The target was a galectin from simian primates (Simiiformes), possibly a single domain of the protein.

Target sequence: VPYKLPVSLSVGSCVIIKGTPIDSSINEPQLQVDFYTEMNEDSEIAFHLRVHLGRRVVMNSREFGIWMLEENLHYVPFEDGKPFDLRIYVCHNEYEVKVNGEYIYAFVHRIPPSYVKMIQVWRDVSLDSVLVNNGRR

Starting minibinder sequence: MLSADERHALRFIEYLEALEEKLREHYPDLSDDEISEIIDAAARRQLDNPSESYNRVLRRFLARR

Predicted structure:
Amino acid sequence: VPYKLPVSLSVGSCVIIKGTPIDSSINEPQLQVDFYTEMNEDSEIAFHLRVHLGRRVVMNSREFGIWMLEENLHYVPFEDGKPFDLRIYVCHNEYEVKVNGEYIYAFVHRIPPSYVKMIQVWRDVSLDSVLVNNGRR
Amino acid sequence: MLSADERHALRFIEYLEALEEKLREHYPDLSDDEISEIIDAAARRQLDNPSESYNRVLRRFLARR
């Protein structure tokens, strides 16, 4: 079930996603988080995070209908059937990604975070919550 | 040794170079001037960084174009 959340992001914002990956007996389980620049799925993606459980975490952006420079992490801190706490901190020059309190990656901004208007979370996941904390540093 | 801000700016420039290559590949009818304007616009969105060193690296990149 795709979950879509309208957002406004600035430096100091934290996106908090809590859920549990769902086992897919036919296919490799996947979790996907997309930061869109408009309220529709055809808009630019400022930050794409796709988890291939047991294999890799893929990060990218999409502009002009084109997937851009792919960044890969071969450390996958998500486990089928186990709850996760995914936090994406909006920092001045990068998104800092933490899973279960562990820093795992920094994705340097390609599109300013202020352009992001919607977050979508979907694929093989049972979501507990998607929240944005706009607290000050 | 480069500061963190300088490394961030260089990483963003790497993305801009990839953007240029992908635009040429996927939109072969775009002129060099049209592509250059797209890259310049993307770069200008990231100027106004509070880090002077970030901005300096990015401005140097733009000046060399």

All structures and binding effects described here were computed, and would need to be confirmed by experiment.

## Variant 1

The binder substitutions H26R and N49H weakened the modelled interaction. In helix 1, H26 had rested against the target's I66, whereas arginine found no lasting partner. In a binder loop, H49 kept asparagine's hydrogen bond to the target's N93 but only leaned against neighbouring H92, losing that bond. The starting design remained the current lead.

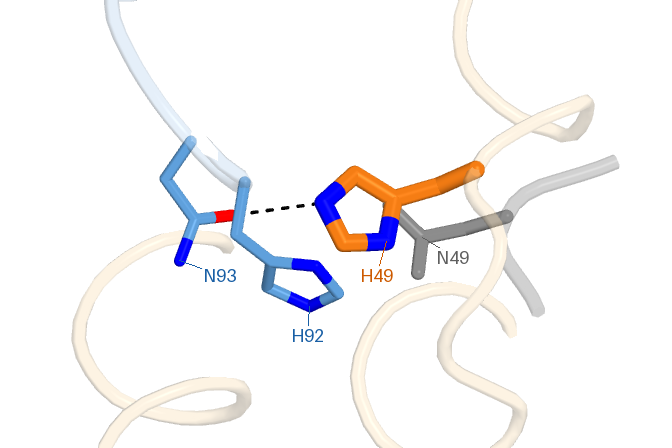
N49H beside target H92 and N93, with the old binder overlaid on the new pose (old side chain gray, new orange, target residues blue). Only one of the repeated predictions is pictured each time, with dashes for its possible hydrogen bonds; some don't hold up in repeat predictions, and the text doesn't count them.

## Variant 2

K22S with I38V was expected to reduce affinity. K22, in helix 1, had lain across the target's I66, W67 and M68 and hydrogen-bonded to the W67 backbone; serine merely grazed L69. Since V38 in helix 2 preserved contact with target F64, shortening the lysine was the likelier cause.

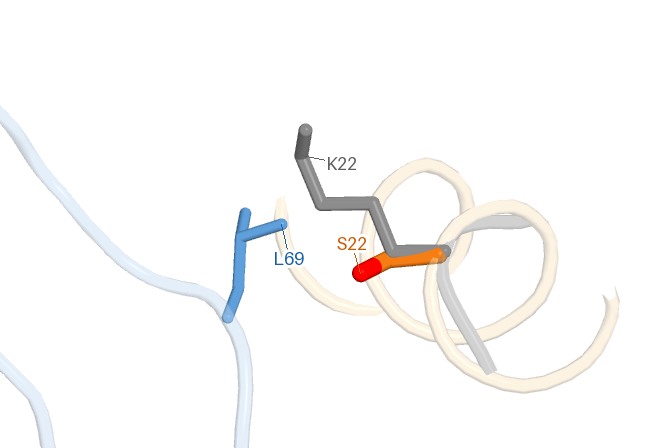
K22S near target L69, with the old binder overlaid on the new pose.

## Variant 3

The predicted effect of H8V and Q46F was positive, and this variant became the current lead. In helix 1, V8 gave up hydrogen bonds to the target's N93 and E94 but nestled against N93 and V108. In helix 2, F46 exchanged glutamine's bonds to the backbone of target H109 and R110 for close contact along H109, R110, I111 and P112. Burying nonpolar surface plausibly outweighed the lost bonds, though neither substitution was tested alone.

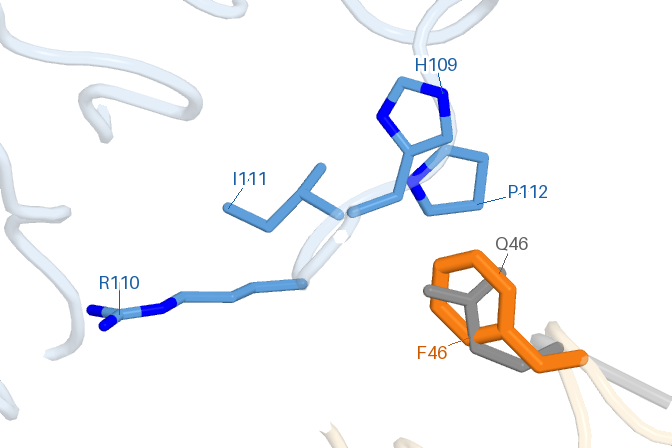
Q46F with target H109, R110, I111 and P112.

## Variant 4

With F46V and N49Q, the modelled interaction became weaker. Valine, apparently too short to cover the target's H109–P112 loop, only brushed R110. The longer amide at binder position 49 hydrogen-bonded to target H92 instead of N93.

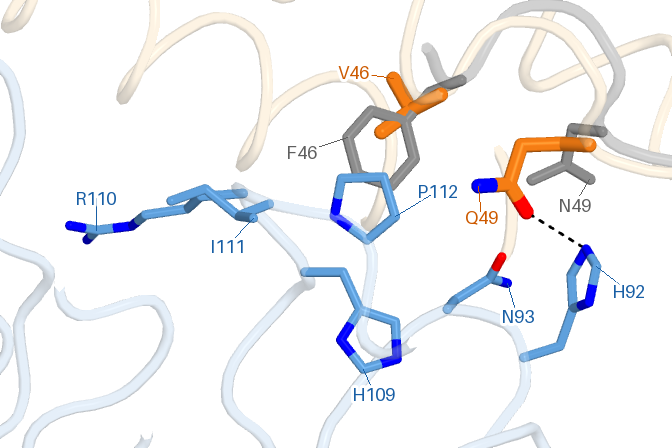
F46V and N49Q with target H92, N93 and H109–P112.

## Variant 5

Y27R and P50L had a strongly negative predicted effect. Y27, in the loop after helix 1, had contacted the target's F64 and I66 and hydrogen-bonded to the F64 backbone; arginine held neither residue. L50 still met target H92, but removing proline may have loosened its loop, where N49 traded its bond to target N93 for a backbone-mediated one to H92.

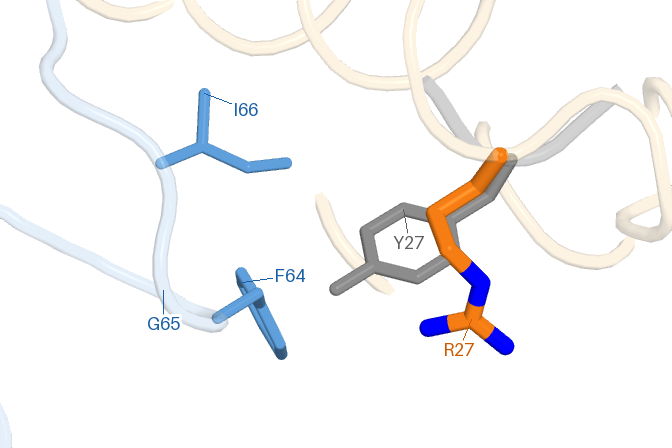
Y27R with target F64, G65 and I66.

## Variant 6

D5Q and F46E were expected to lower affinity. Q5, early in helix 1, turned a marginal contact with the target's N93 into a hydrogen bond. E46, however, retained only a glancing contact with target P112, suggesting that a carboxylate was a poor replacement for the nonpolar ring.

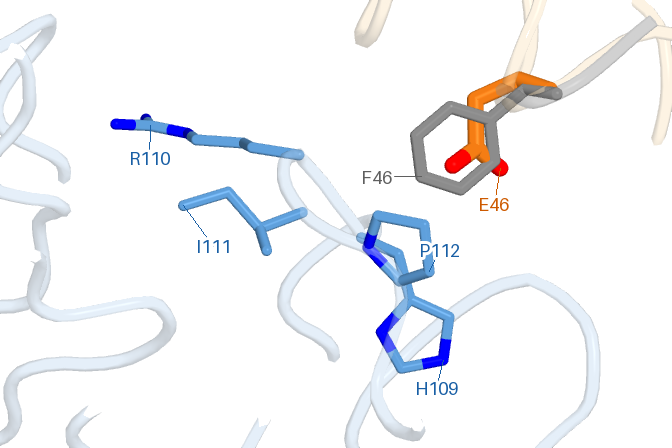
F46E with target H109–P112.

## Variant 7

Combining K22A with F46H weakened the modelled interaction. A22 still reached the target's I66 and M68 but lost W67, including the backbone bond. H46 hydrogen-bonded to the backbone of target R110 and covered much of that loop, yet missed the hydrophobic I111. Either loss could have contributed.

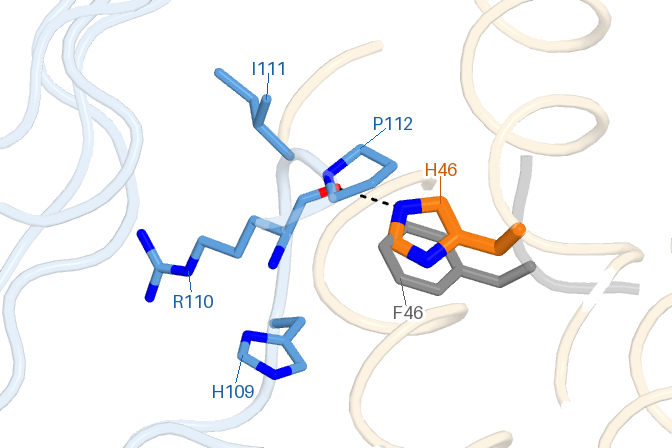
F46H with target H109–P112.

## Variant 8

Y27R with D33A left predicted affinity essentially unchanged, and the current lead was kept. R27 lost tyrosine's hold on target F64 and only skimmed I66, while position 33 in helix 2 had no persistent target contact before or after. The contacts did not explain this tolerance, but it suggested that Y27R alone did not account for the large decline in variant 5.

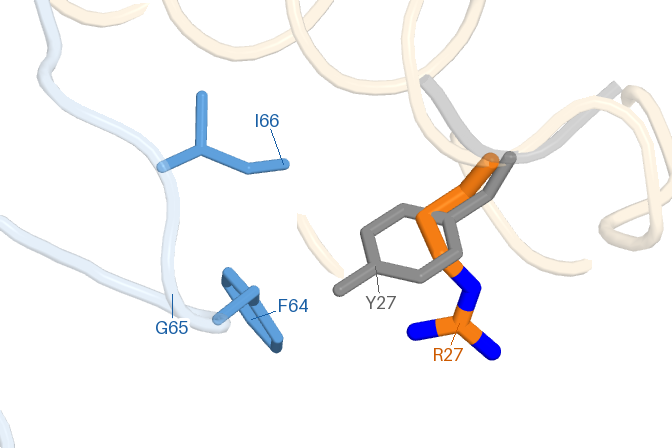
Y27R with target F64, G65 and I66.

## Variant 9

The modelled interaction became much weaker with A18E and Y27S. Serine no longer reached the target's F64 or I66. E18, in helix 1, kept alanine's contact with target L69 but placed a charge beside that hydrophobic residue. The binder's Y15 also lost its hydrogen bond to target E63, implying a wider disturbance.

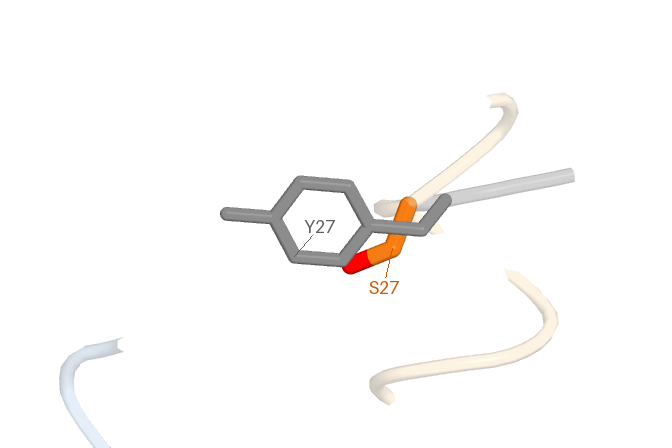
Y27S, with the old binder overlaid on the new pose and no target residue close enough to draw.

## Variant 10

F12M and R45G were expected to reduce affinity sharply. F12, in helix 1, had lain against the target's R110, whereas methionine made only faint contacts there. R45 had met target P112 and Y115; glycine lost nearly all of this and may also have destabilized helix 2.

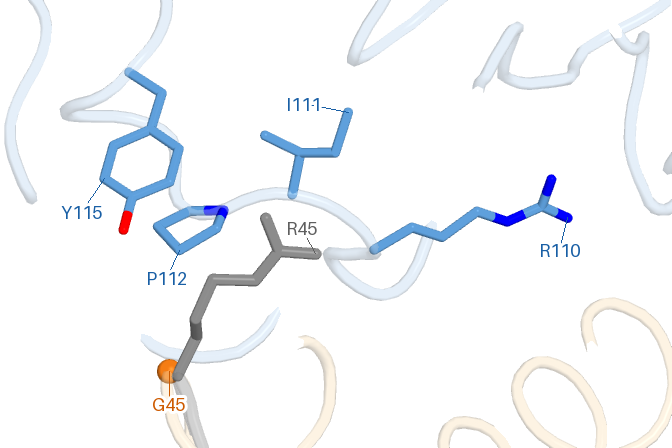
R45G with target R110, I111, P112 and Y115.

## Variant 11

For R11Y with R45W, the predicted effect was negative. Y11, in helix 1, kept contact with the target's V108 and added hydrogen bonds to E71 and R110. W45 stayed on target P112 but exchanged Y115 for P113, and the binder's K22 lost target W67. These losses may have outweighed the new bonds.

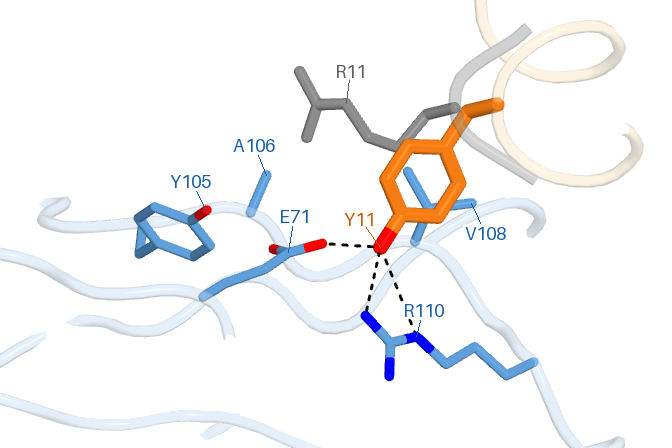
R11Y with target E71, Y105, A106, V108 and R110.

## Variant 12

F46W and N49T greatly weakened the modelled interaction. Tryptophan contacted the target's H109, I111 and P112 but not R110, so a larger ring brought no better coverage. Threonine lost the hydrogen bond to target N93 and found no stable replacement.

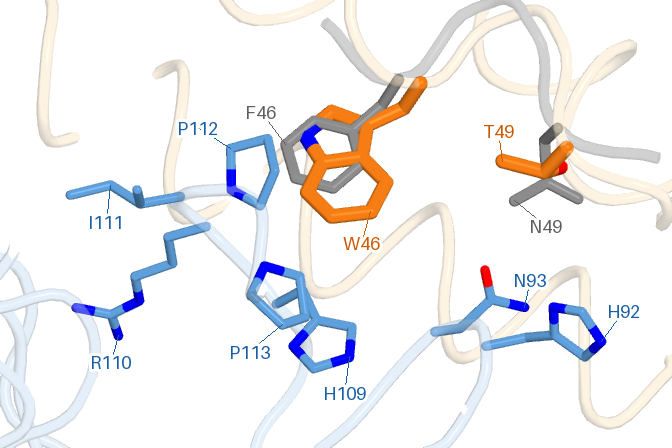
F46W and N49T with target H92, N93 and H109–P113.

## Variant 13

Affinity was expected to fall with E14G and N49Q. E14 had only grazed the target's L69, so glycine removed little contact, though it may have made helix 1 less stable. Q49 sat loosely by target H92 and N93, without asparagine's hydrogen bond.

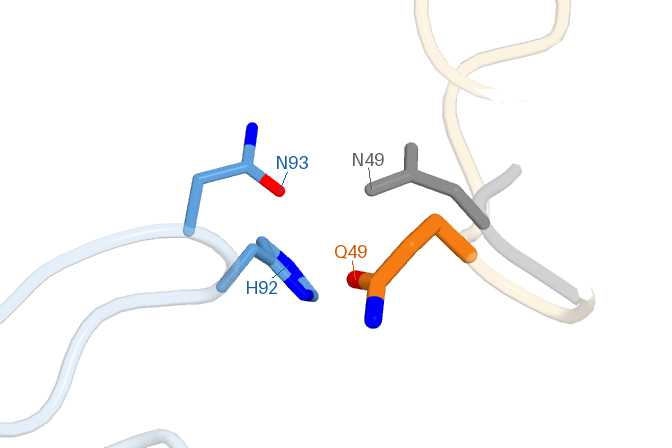
N49Q with target H92 and N93.

## Variant 14

Pairing A18W with N49Q had a large negative predicted effect. W18 extended alanine's contact with the target's L69 to M68, but the binder's K22, one helical turn away, lost target W67, possibly through crowding. Q49 hydrogen-bonded to target H92 in place of N93.

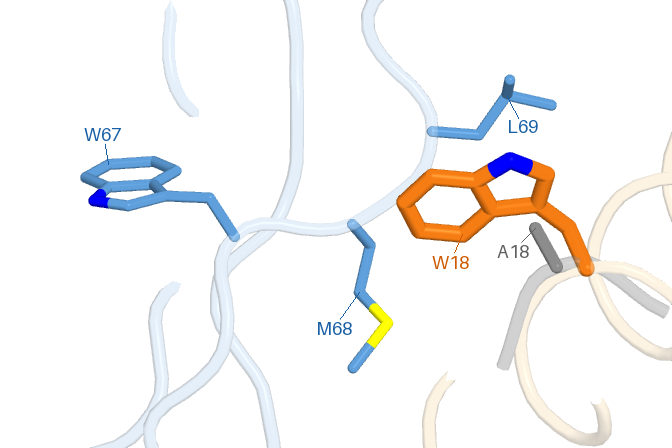
A18W with target W67, M68 and L69.

## Variant 15

H26W and R45A made the modelled interaction far weaker. They replaced the binder side chains that had met the target's I66 and its P112 and Y115, respectively. The complex could not be modelled reliably, so the new contacts and each substitution's share remained uncertain.

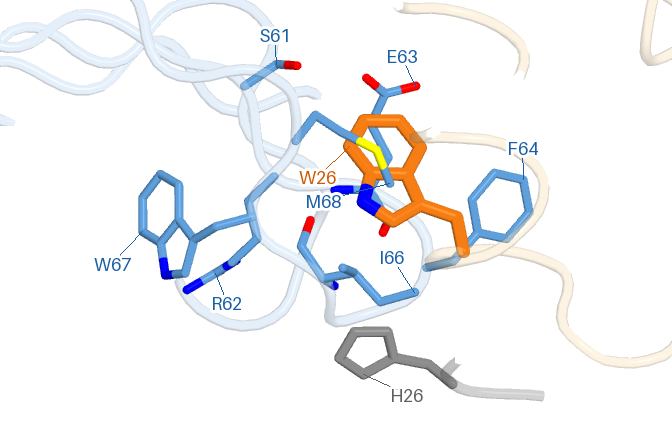
H26W, overlaid on the earlier design's pose, with target S61–F64 and I66–M68.

## Variant 16

V8H with K22Q was expected to reduce affinity. The restored H8 regained hydrogen bonds to the target's N93 and E94 but gave up V108. Q22 kept only target M68, losing I66 and W67, consistent with lysine's longer aliphatic chain suiting this strand better.

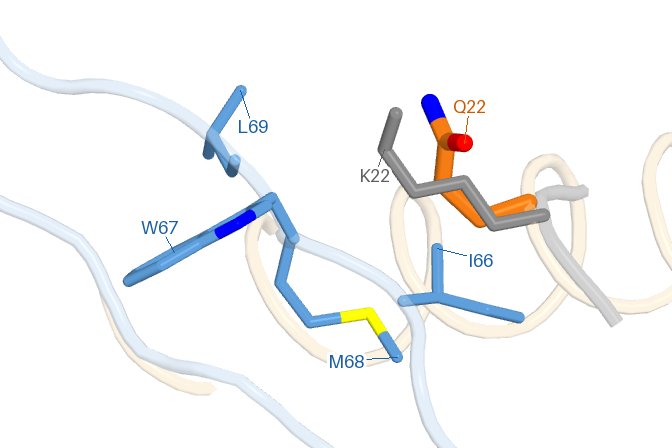
K22Q with target I66–L69.

## Variant 17

E14R and L19K strengthened the modelled interaction, making this variant the current lead. In helix 1, K19 preserved leucine's contacts with the target's F64 and M68 while adding a salt bridge to E63. R14, like the glutamate before it, scarcely reached target L69. Lysine's combination of hydrocarbon stem and charged tip was the likelier explanation, although it was not tested separately.

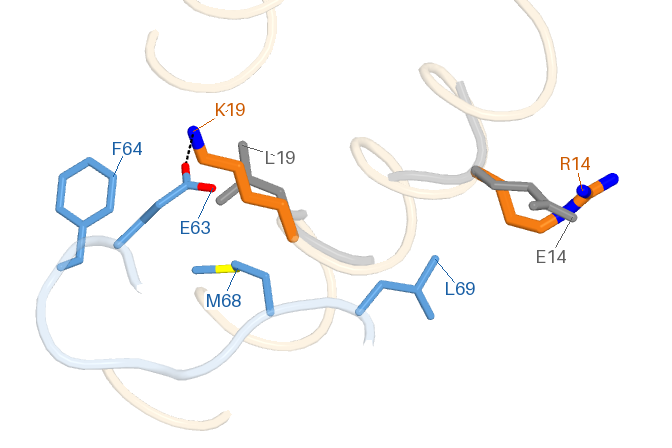
L19K and E14R with target E63, F64, M68 and L69.

## Variant 18

The predicted effect of Y27G and Y54L was strongly negative. Glycine removed the side chain that had engaged the target's F64 and I66. Y54, in helix 3, had only brushed target N93 but might have supported the binder's fold. No dependable binding arrangement emerged, leaving both explanations tentative.

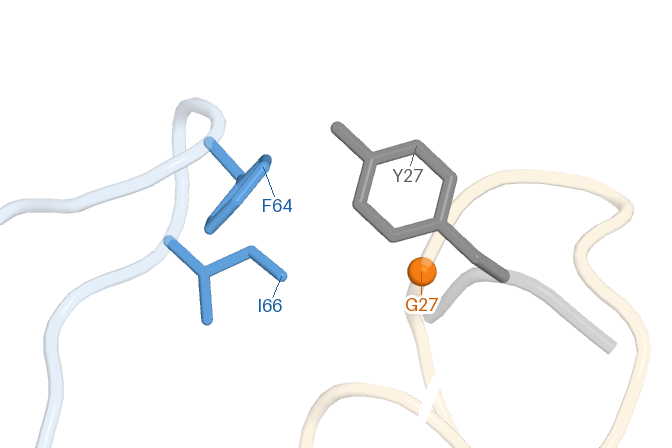
Y27G, overlaid on the earlier design's pose, with target F64 and I66.

## What the predictions favored

The best design was variant 17, carrying H8V, E14R, L19K and Q46F. Its interface was modelled with confidence, and its predicted binding was much stronger than that of the starting design.

Final sequence: MLSADERVALRFIRYLEAKEEKLREHYPDLSDDEISEIIDAAARRFLDNPSESYNRVLRRFLARR

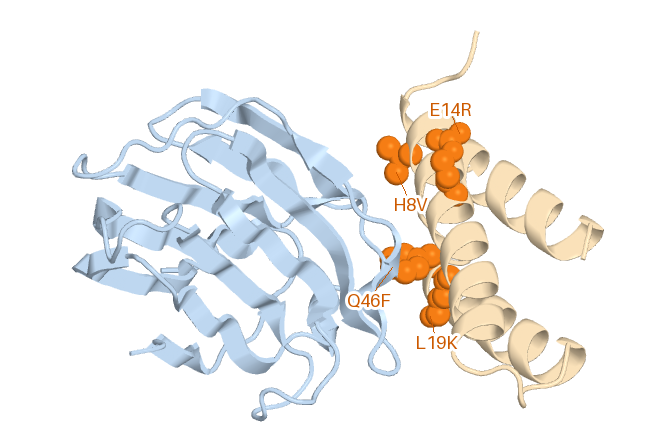
The final complex, with the target pale blue, the binder pale orange and side chains differing from the start as orange spheres.

Around the target's E63–L69 stretch, the predictions favored nonpolar coverage with well-placed polar tips. Binder K19 and Y15 engaged target E63, the long K22 spanned I66–M68, and L23, H26, Y27 and I38 surrounded F64 and I66, with a small alanine at position 18 beside L69.

Along the target's V108–Y115 stretch, they favored phenylalanine at binder positions 12 and 46, valine at 8 and arginine at 45, while R11 also formed a salt bridge with target E71. At the target's H92 and N93, the short amide of binder N49, followed by P50, was preferred.

Because substitutions came in pairs, individual preferences remained inferences. The predictions argued against shortening K22 or R45, placing serine or glycine at 27, enlarging A18, or replacing F46 or N49. New hydrogen bonds generally did not compensate when close side-chain contact was lost elsewhere.